Student: How can a nanobody cover a patch where greasy side chains lie among polar and charged ones, without stranding the polar groups away from water? My target is a Gfo/Idh/MocA family oxidoreductase from unclassified Caldilineaceae.

Target: MTLRAGIVGCGGISRAHATAYANLEGVTLSALCDINPKALNTRADEHDVSARYTDYEKMFRQEELDVISVCTHAPLHGPVAIAAARHGVNVLSEKPLSVDLQTADKMLAA

Starting nanobody: DVQLVESGGGLVQPGGSLRLSCAASESIAHILLMAWYRQGPGEQRELVAVIFDNGLTLYADSVKGRFTISRDNAKNMVYLLMSNLRPEDTAVYYCNRGRRGPWGQGTQVTVSS

Here is the predicted structure of the unmutated complex.
């Protein structure tokens, strides 16, 4: 099978998720979303992702995704997860991993 | 690097069960995902199951409802519980941490009447 993965939130934490999806046989990093076009384009360029969105509702409507990683700050985890569920998309919600730093982009994939 | 060793394969009759084990050489608690793959005779290697660090699991359609992936971070183990096995599940099974390689030797599962 081939899993189609997306990421909502293209900040530092998303790098670990993007790298994991890009390196796993049978998984495609299909789409990225962030309200900040600079963060979005930076992460998307690193992995040659053409499906780029600033609106996660639009991403869920237009893409056929099996799973998404929610790499946003915590207040957005709920709203994004609810939207994904409405579209039948499985959710991997990133927990805050460091009380001092949100540096999961440097340690979670390692 | 984390070293992964697969075990638990064997010969089993159709309808039978096996539990495969994947032993890691160091902590897997911080690894985003662990996966099982399989490669049948003359076939390409295929993804069978994925378990994420938060416990989310995903399965290939061909094994949904029959296979269960799990992880035990205290023991540095990943498991694949296979139930209601069929001849088409015959393959070498591989554990992977979400990288394209290198692959271990795997563990052979043979389902034969």
């Amino acid at each position: 099978m081939t899993l189609r993965a997306g990421i909502v939130g293209c900040g530092g934490i998303s790098r670990a998720h993007a790298t994991a999806y890009a390196n796993l046989e049978g998984v495609t990093l299909s789409a990225l979303c962030d309200i900040n076009p600079k963060a979005l384009n930076t992460r998307a360029d690193e992995h040659d992702v053409s499906a780029r969105y600033t609106d996660y509702e639009k991403m869920f409507r237009q893409e056929e995704l099996d799973v998404i990683s929610v790499c946003t700050h915590a207040p957005l985890h709920g709203p994004v997860a609810i939207a994904a569920a409405r579209h039948g998309v499985n959710v991997l919600s990133e927990k805050p991993l460091s009380v001092d730093l949100q540096t999961a982009d440097k340690m979670l994939a390692a | 690097d984390v070293q992964l060793v697969e075990s638990g394969g064997g010969l089993v009759q159709p309808g039978g069960s096996l539990r495969l084990s994947c032993a890691a050489s160091e902590s897997i608690a911080h690894i985003l995902l662990m996966a099982w793959y399989r490669q049948g005779p003359g076939e390409q290697r295929e993804l069978v199951a994925v378990i994420f660090d938060n416990g989310l699991t995903l399965y290939a359609d061909s094994v949904k409802g029959r296979f269960t992936i799990s992880r035990d971070n205290a023991k540095n183990m990943v498991y694949l519980l296979m139930s209601n096995l069929r001849p088409e599940d015959t393959a070498v099974y591989y554990c992977n941490r979400g990288r394209r390689g290198p692959w271990g030797q795997g563990t052979q599962v043979t389902v034969s009447s």

Tutor: Every structure and effect here is predicted, and none rests on measured binding. Numbering is sequential, with no antibody scheme. Swaps always name binder residues, and each mutant is compared with the template, the best design so far. The starting template has no reliable pose, so its contacts are unknown.

Student: How would I31V+L32E, in CDR1, change engagement with the target?

Tutor: It weakens predicted engagement. The pose stays uncertain, so contacts cannot explain why.

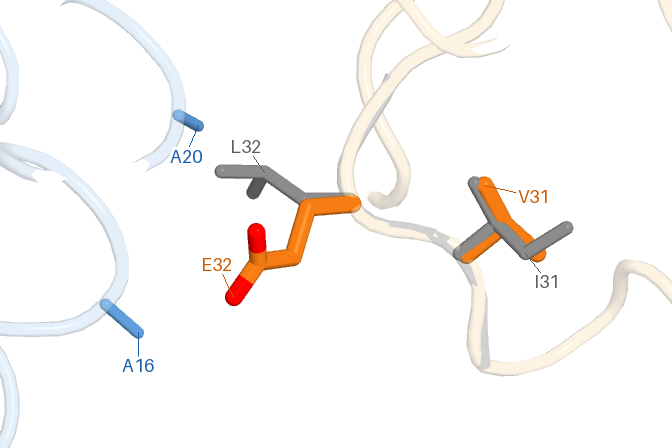
I31V+L32E near target A16 and A20, with old side chains gray, new ones orange and target residues blue. These views use one predicted model apiece and draw its polar contacts as dashes; the text counts only contacts that most of the models share.

Student: If R99G+R100E were made in CDR3, would binding suffer?

Tutor: Yes, predicted binding suffers. Two positive charges go and a negative one arrives, but no dependable pose links that to the loss.

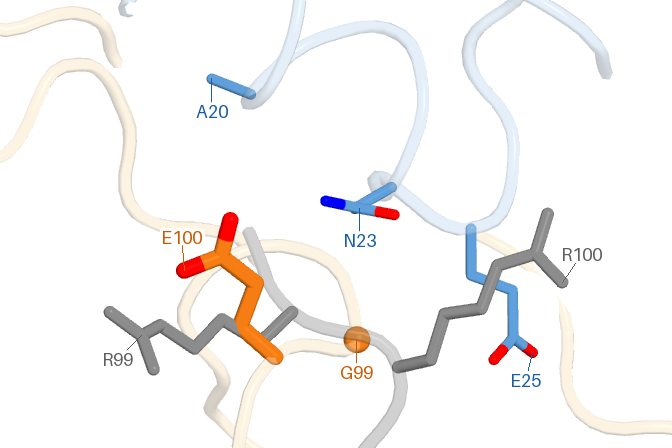
R99G+R100E near target A20, N23 and E25.

Student: Does L33K, in CDR1, make a better or a worse binder?

Tutor: A worse one, in the model, and still without a clear placement. Lysine may be costly to bury, though that is conjecture.

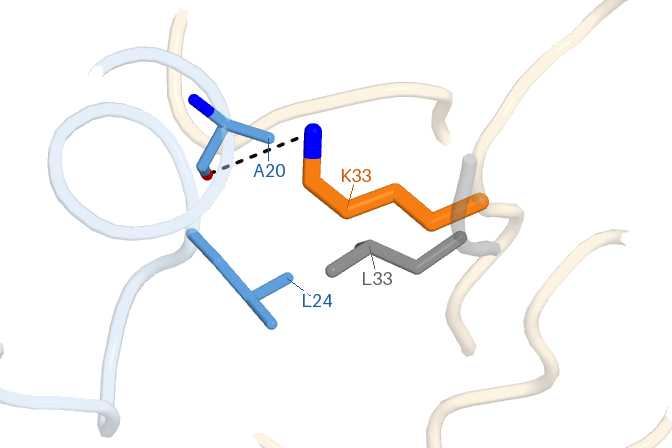
L33K near target A20 and L24.

Student: How would G98F, in CDR3, affect engagement?

Tutor: Predicted engagement weakens. A ring replaces a flexible glycine, but where it sits is unresolved.

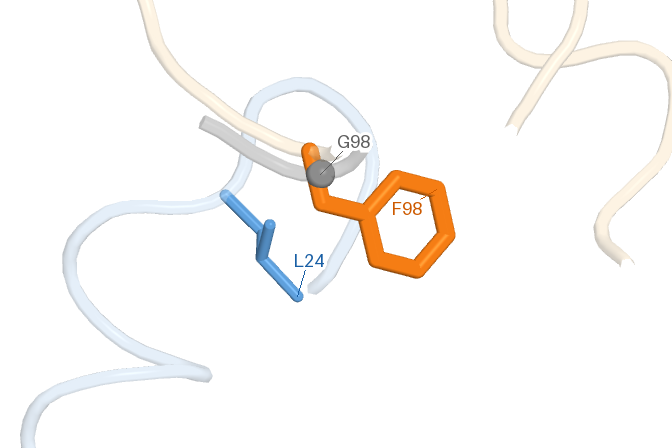
G98F near target L24.

Student: Would binding suffer with L56S+R100E, in CDR2 and CDR3?

Tutor: Yes, it is expected to. Without a credible pose, neither swap can be singled out.

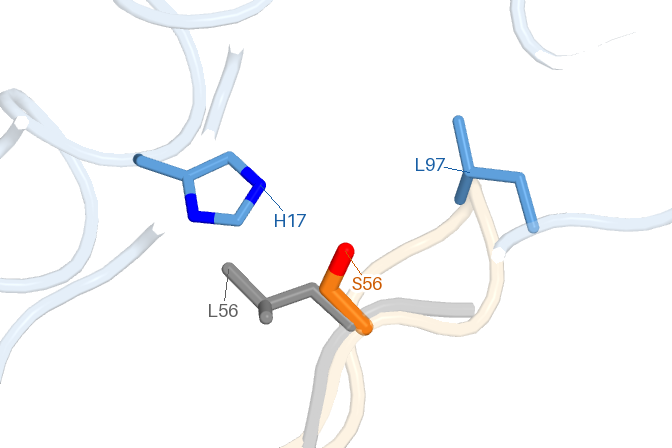
L56S near target H17 and L97.

Student: Is L32N+L58K, in CDR1 and CDR2, better or worse?

Tutor: Worse, as computed. Two leucines turn polar and the docking remains doubtful, so the template stands.

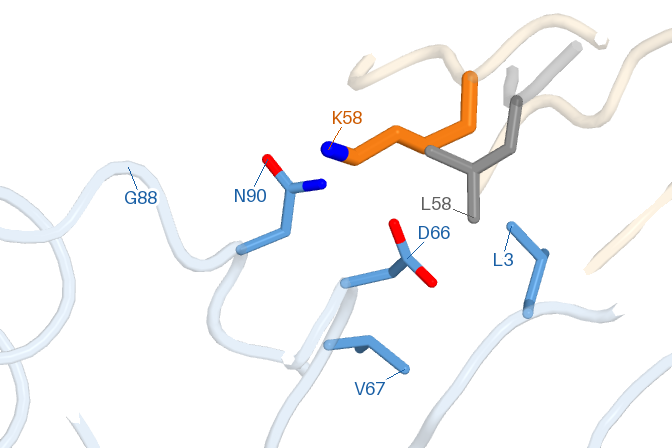
L58K near target L3, D66, V67, G88 and N90.

Student: What would Y59L+R99K, in CDR2 and CDR3, do to engagement?

Tutor: It strengthens predicted engagement, and this mutant becomes the template. A credible pose emerges, with L59 grazing target M1 and K99 brushing target N23 and L24. Such light contacts hardly explain the gain, and either swap could be responsible.

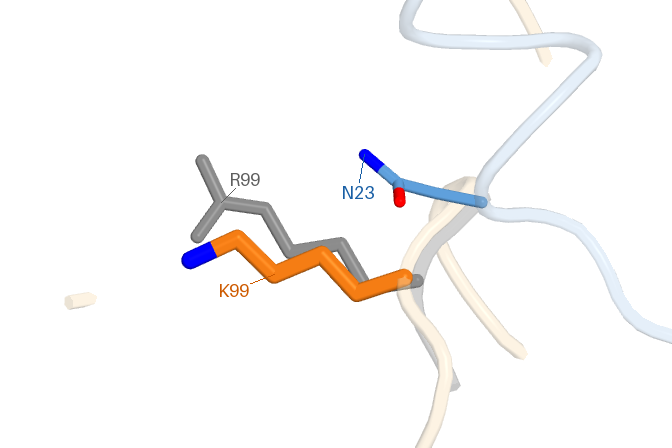
R99K near target N23.

Student: Binder L32 now rests against target H17 and L92, while N96 in CDR3 skims target L24. Would L32Y+N96S hurt binding?

Tutor: Yes, severely, in the prediction. The pose becomes unreliable. Tyrosine may crowd the space leucine filled, though the serine could also matter.

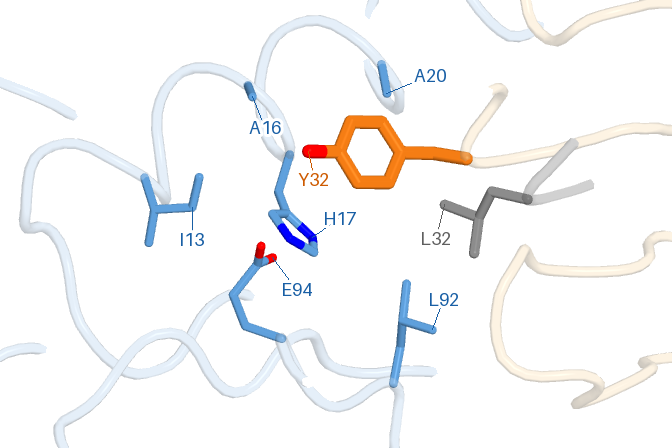
L32Y near target I13, A16, H17, A20, L92 and E94.

Student: Binder L59 only grazes target M1. Is L59I better or worse?

Tutor: Worse, by prediction. Isoleucine grazes M1 too, so the contacts leave the difference unexplained.

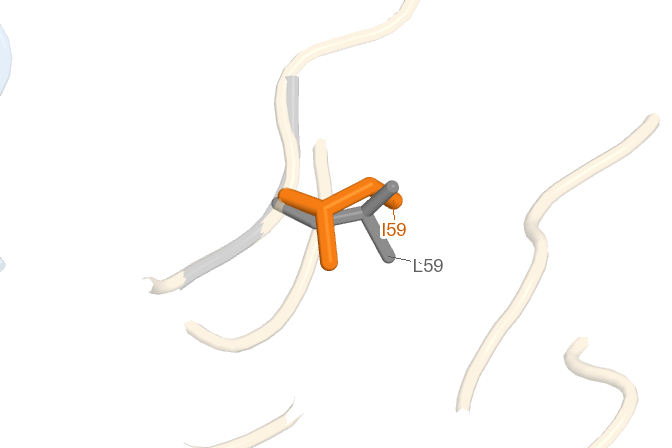
L59I, with no target residue close enough to draw.

Student: Binder G98 lies lightly against target A20, N23 and L24. How would G98Y change engagement?

Tutor: Predicted engagement weakens sharply, and no firm pose survives. Phenylalanine also fared poorly here, so there may be too little room for a ring.

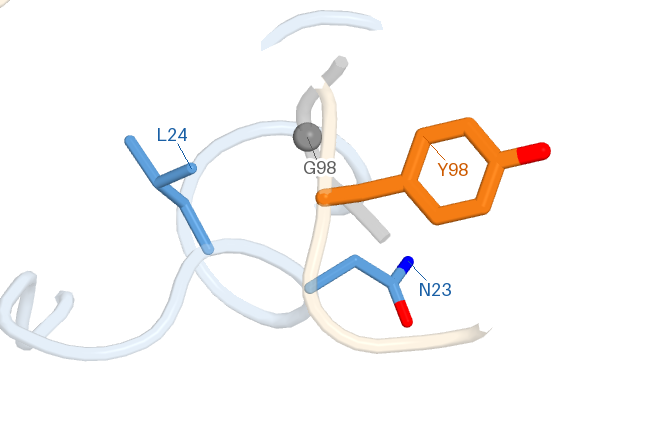
G98Y near target N23 and L24.

Student: Binder L33 nestles against target Y21 and L24, and L56 against target N90. Would binding suffer with L33F+L56F?

Tutor: Yes, modelled binding suffers greatly, and the placement is lost. Both swaps stay hydrophobic, which suggests a problem of shape at one position or both.

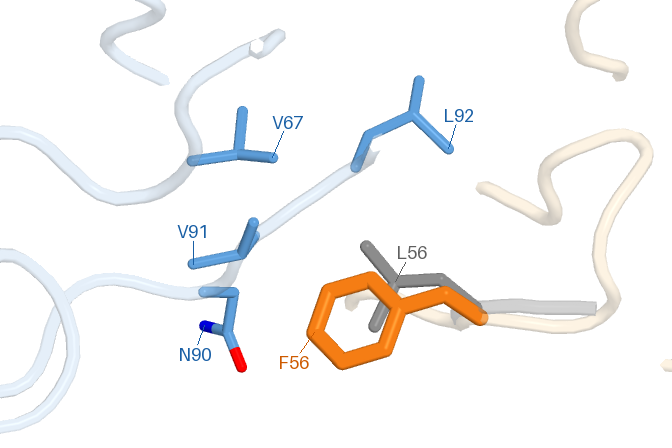
L56F near target V67, N90, V91 and L92.

Student: N54 in CDR2 contacts target L92, and binder R100 lies against target N23, sharing a backbone-to-backbone hydrogen bond. Is N54W+R100Q better or worse?

Tutor: Far worse, as predicted, with no trustworthy pose. Glutamine could still offer that backbone bond, so tryptophan's bulk is a suspect, but the lost charge cannot be excluded.

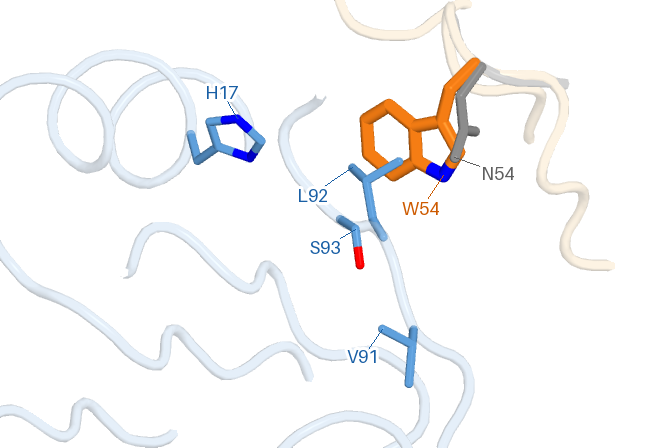
N54W near target H17, V91, L92 and S93.

Student: Binder L58 sits against target L3 and N90. How would L58Y alter engagement?

Tutor: It weakens computed engagement and unsettles the pose. This lone swap suggests that leucine fits those strands better than a broad ring with a hydroxyl.

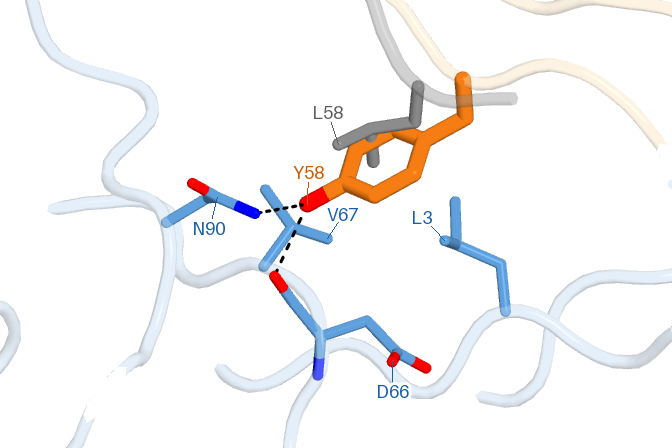
L58Y near target L3, D66, V67 and N90.

Student: A35 in CDR1 just reaches target L24, and binder L56 meets target N90. Would A35R+L56S harm binding?

Tutor: Yes, the predicted loss is large, and the docking turns uncertain. Arginine may force a bulky charge against a leucine, while serine may give up useful packing.

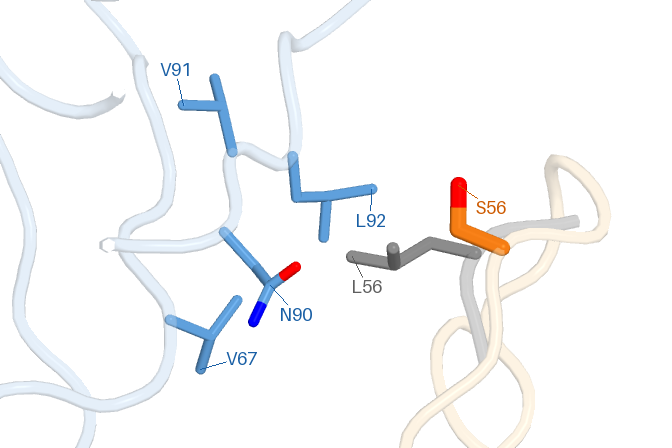
L56S near target V67, N90, V91 and L92.

Student: Binder L32 leans on target H17 and L92, and L58 on target L3 and N90. Is L32N+L58V better or worse?

Tutor: Much worse, in the model, with no settled pose. One side chain turns polar and the other shortens, so either might leave hydrophobic surface poorly covered.

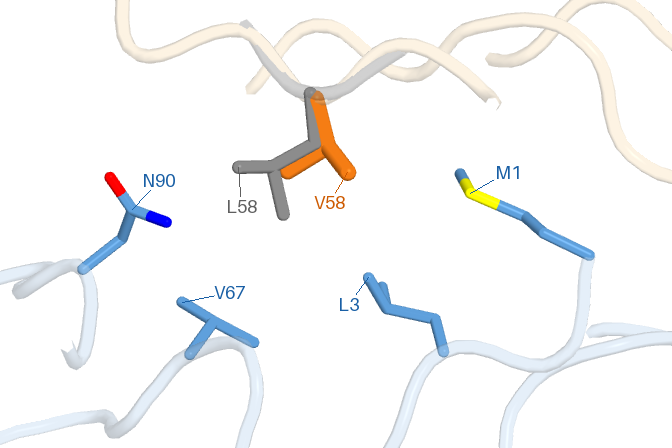
L58V near target M1, L3, V67 and N90.

Student: Binder L32 and L33 together cover target H17, Y21, L24 and L92. How would L32V+L33I change engagement?

Tutor: Predicted engagement falls steeply, and the pose becomes doubtful. Both replacements branch next to the backbone, which may cost reach or distort the loop.

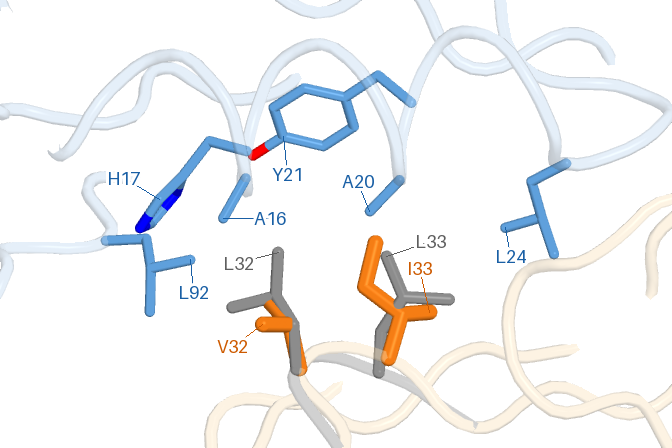
L32V+L33I near target A16, H17, A20, Y21, L24 and L92.

Student: Binder G98 still makes only glancing contact with target A20, N23 and L24. Would binding suffer with G98N?

Tutor: No, predicted binding improves greatly, and this becomes the template. N98 settles against target N23. Binder K99 now packs on N23 too, shares a backbone-to-backbone hydrogen bond with it, and hydrogen-bonds to the backbone of target A22. Binder R100 loses its backbone bond to N23, and binder Y37 its packing on target L24. A compact polar residue seems to reposition CDR3 along the helix end, where the rings brought no benefit.

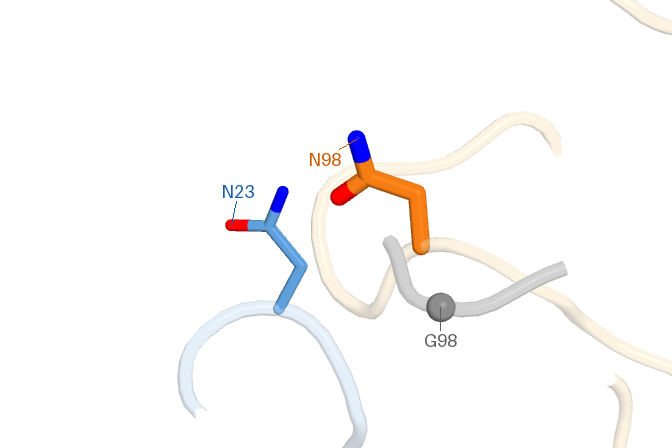
G98N near target N23.

Student: Binder L32 now touches target H17 and A20, and L33 target Y21 and L24. Is L32M+L33M better or worse?

Tutor: Better, by prediction, and both swaps enter the template. They keep those contacts, while M32 adds target Y21 and L92 and M33 adds target A20. Binder L47 gains target G26, although binder F52 leaves target Y21 and K99 leaves target L24. Flexible, unbranched methionine probably follows this uneven surface more closely, but the credit belongs to the pair.

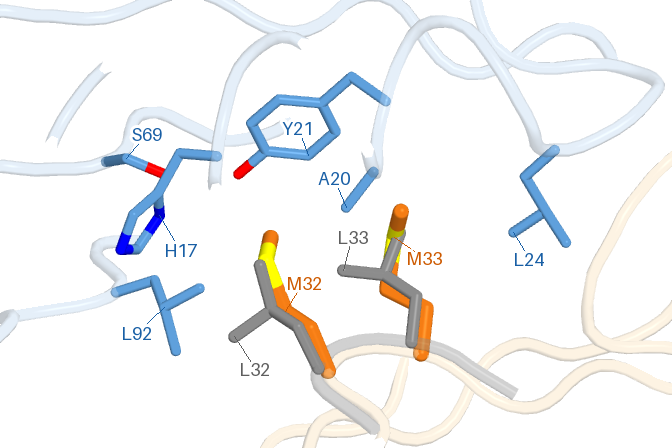
L32M+L33M near target H17, A20, Y21, L24, S69 and L92.

Student: Binder A35 packs against target L24, and F52 in CDR2 against target V67 and L92. How would A35Y+F52E affect engagement?

Tutor: It weakens predicted engagement drastically, leaving no reliable pose. Tyrosine may overfill alanine's space, and glutamate would put a charge on hydrophobic ground. Either could suffice.

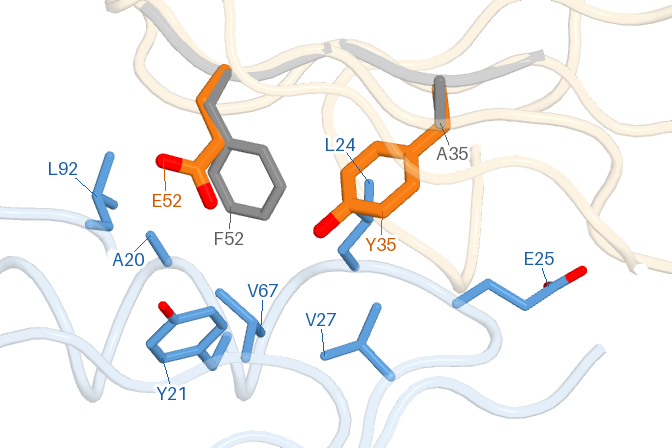
A35Y+F52E near target A20, Y21, L24, E25, V27, V67 and L92.

Student: Which design comes out best overall?

Tutor: The one carrying L32M+L33M+Y59L+G98N+R99K, predicted to bind far better than the start, with a confidently modelled interface.

Final nanobody: DVQLVESGGGLVQPGGSLRLSCAASESIAHIMMMAWYRQGPGEQRELVAVIFDNGLTLLADSVKGRFTISRDNAKNMVYLLMSNLRPEDTAVYYCNRNKRGPWGQGTQVTVSS

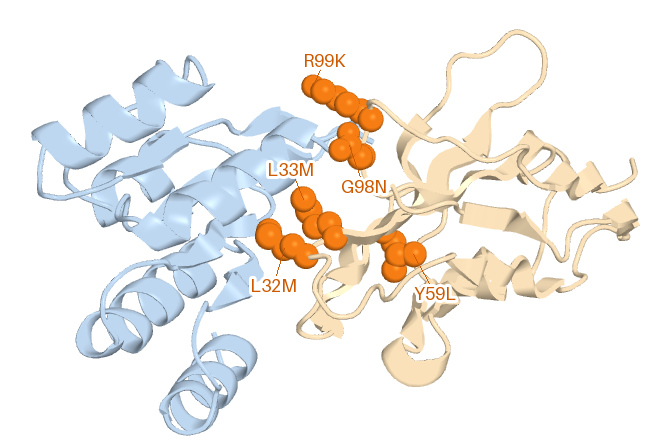
The final complex, with the target pale blue, the binder pale orange and side chains changed from the start as orange spheres.

Student: What does this target want from a binder?

Tutor: The predictions favor pliable hydrophobic side chains at binder 32 and 33, with methionines covering target H17, A20, Y21, L24 and L92. Beside them, the small binder A35 meets target L24. On the strands, binder V50, F52, L56 and L58 give nonpolar cover to target L3, V67, N90 and L92, with binder N54 also against L92. Leucine is preferred to isoleucine at 59, for unclear reasons.

At the polar edge, they favor asparagine at binder 98, with K99 hydrogen-bonding to target A22 and N23, and R100 to N23. The framework contributes too, although no swap tests it. Binder R45 forms a salt bridge with target E25, Y37 bonds to that residue's backbone and W103 packs against it, while binder L47 and A60 meet target M1.

The predictions disfavor aromatic rings at binder 58 and 98 and, more tentatively, lysine at 33. On evidence from paired swaps only, they also argue against bulk at 35 and 54, charge at 52, and rings, polar groups or branching next to the backbone at 32 and 33.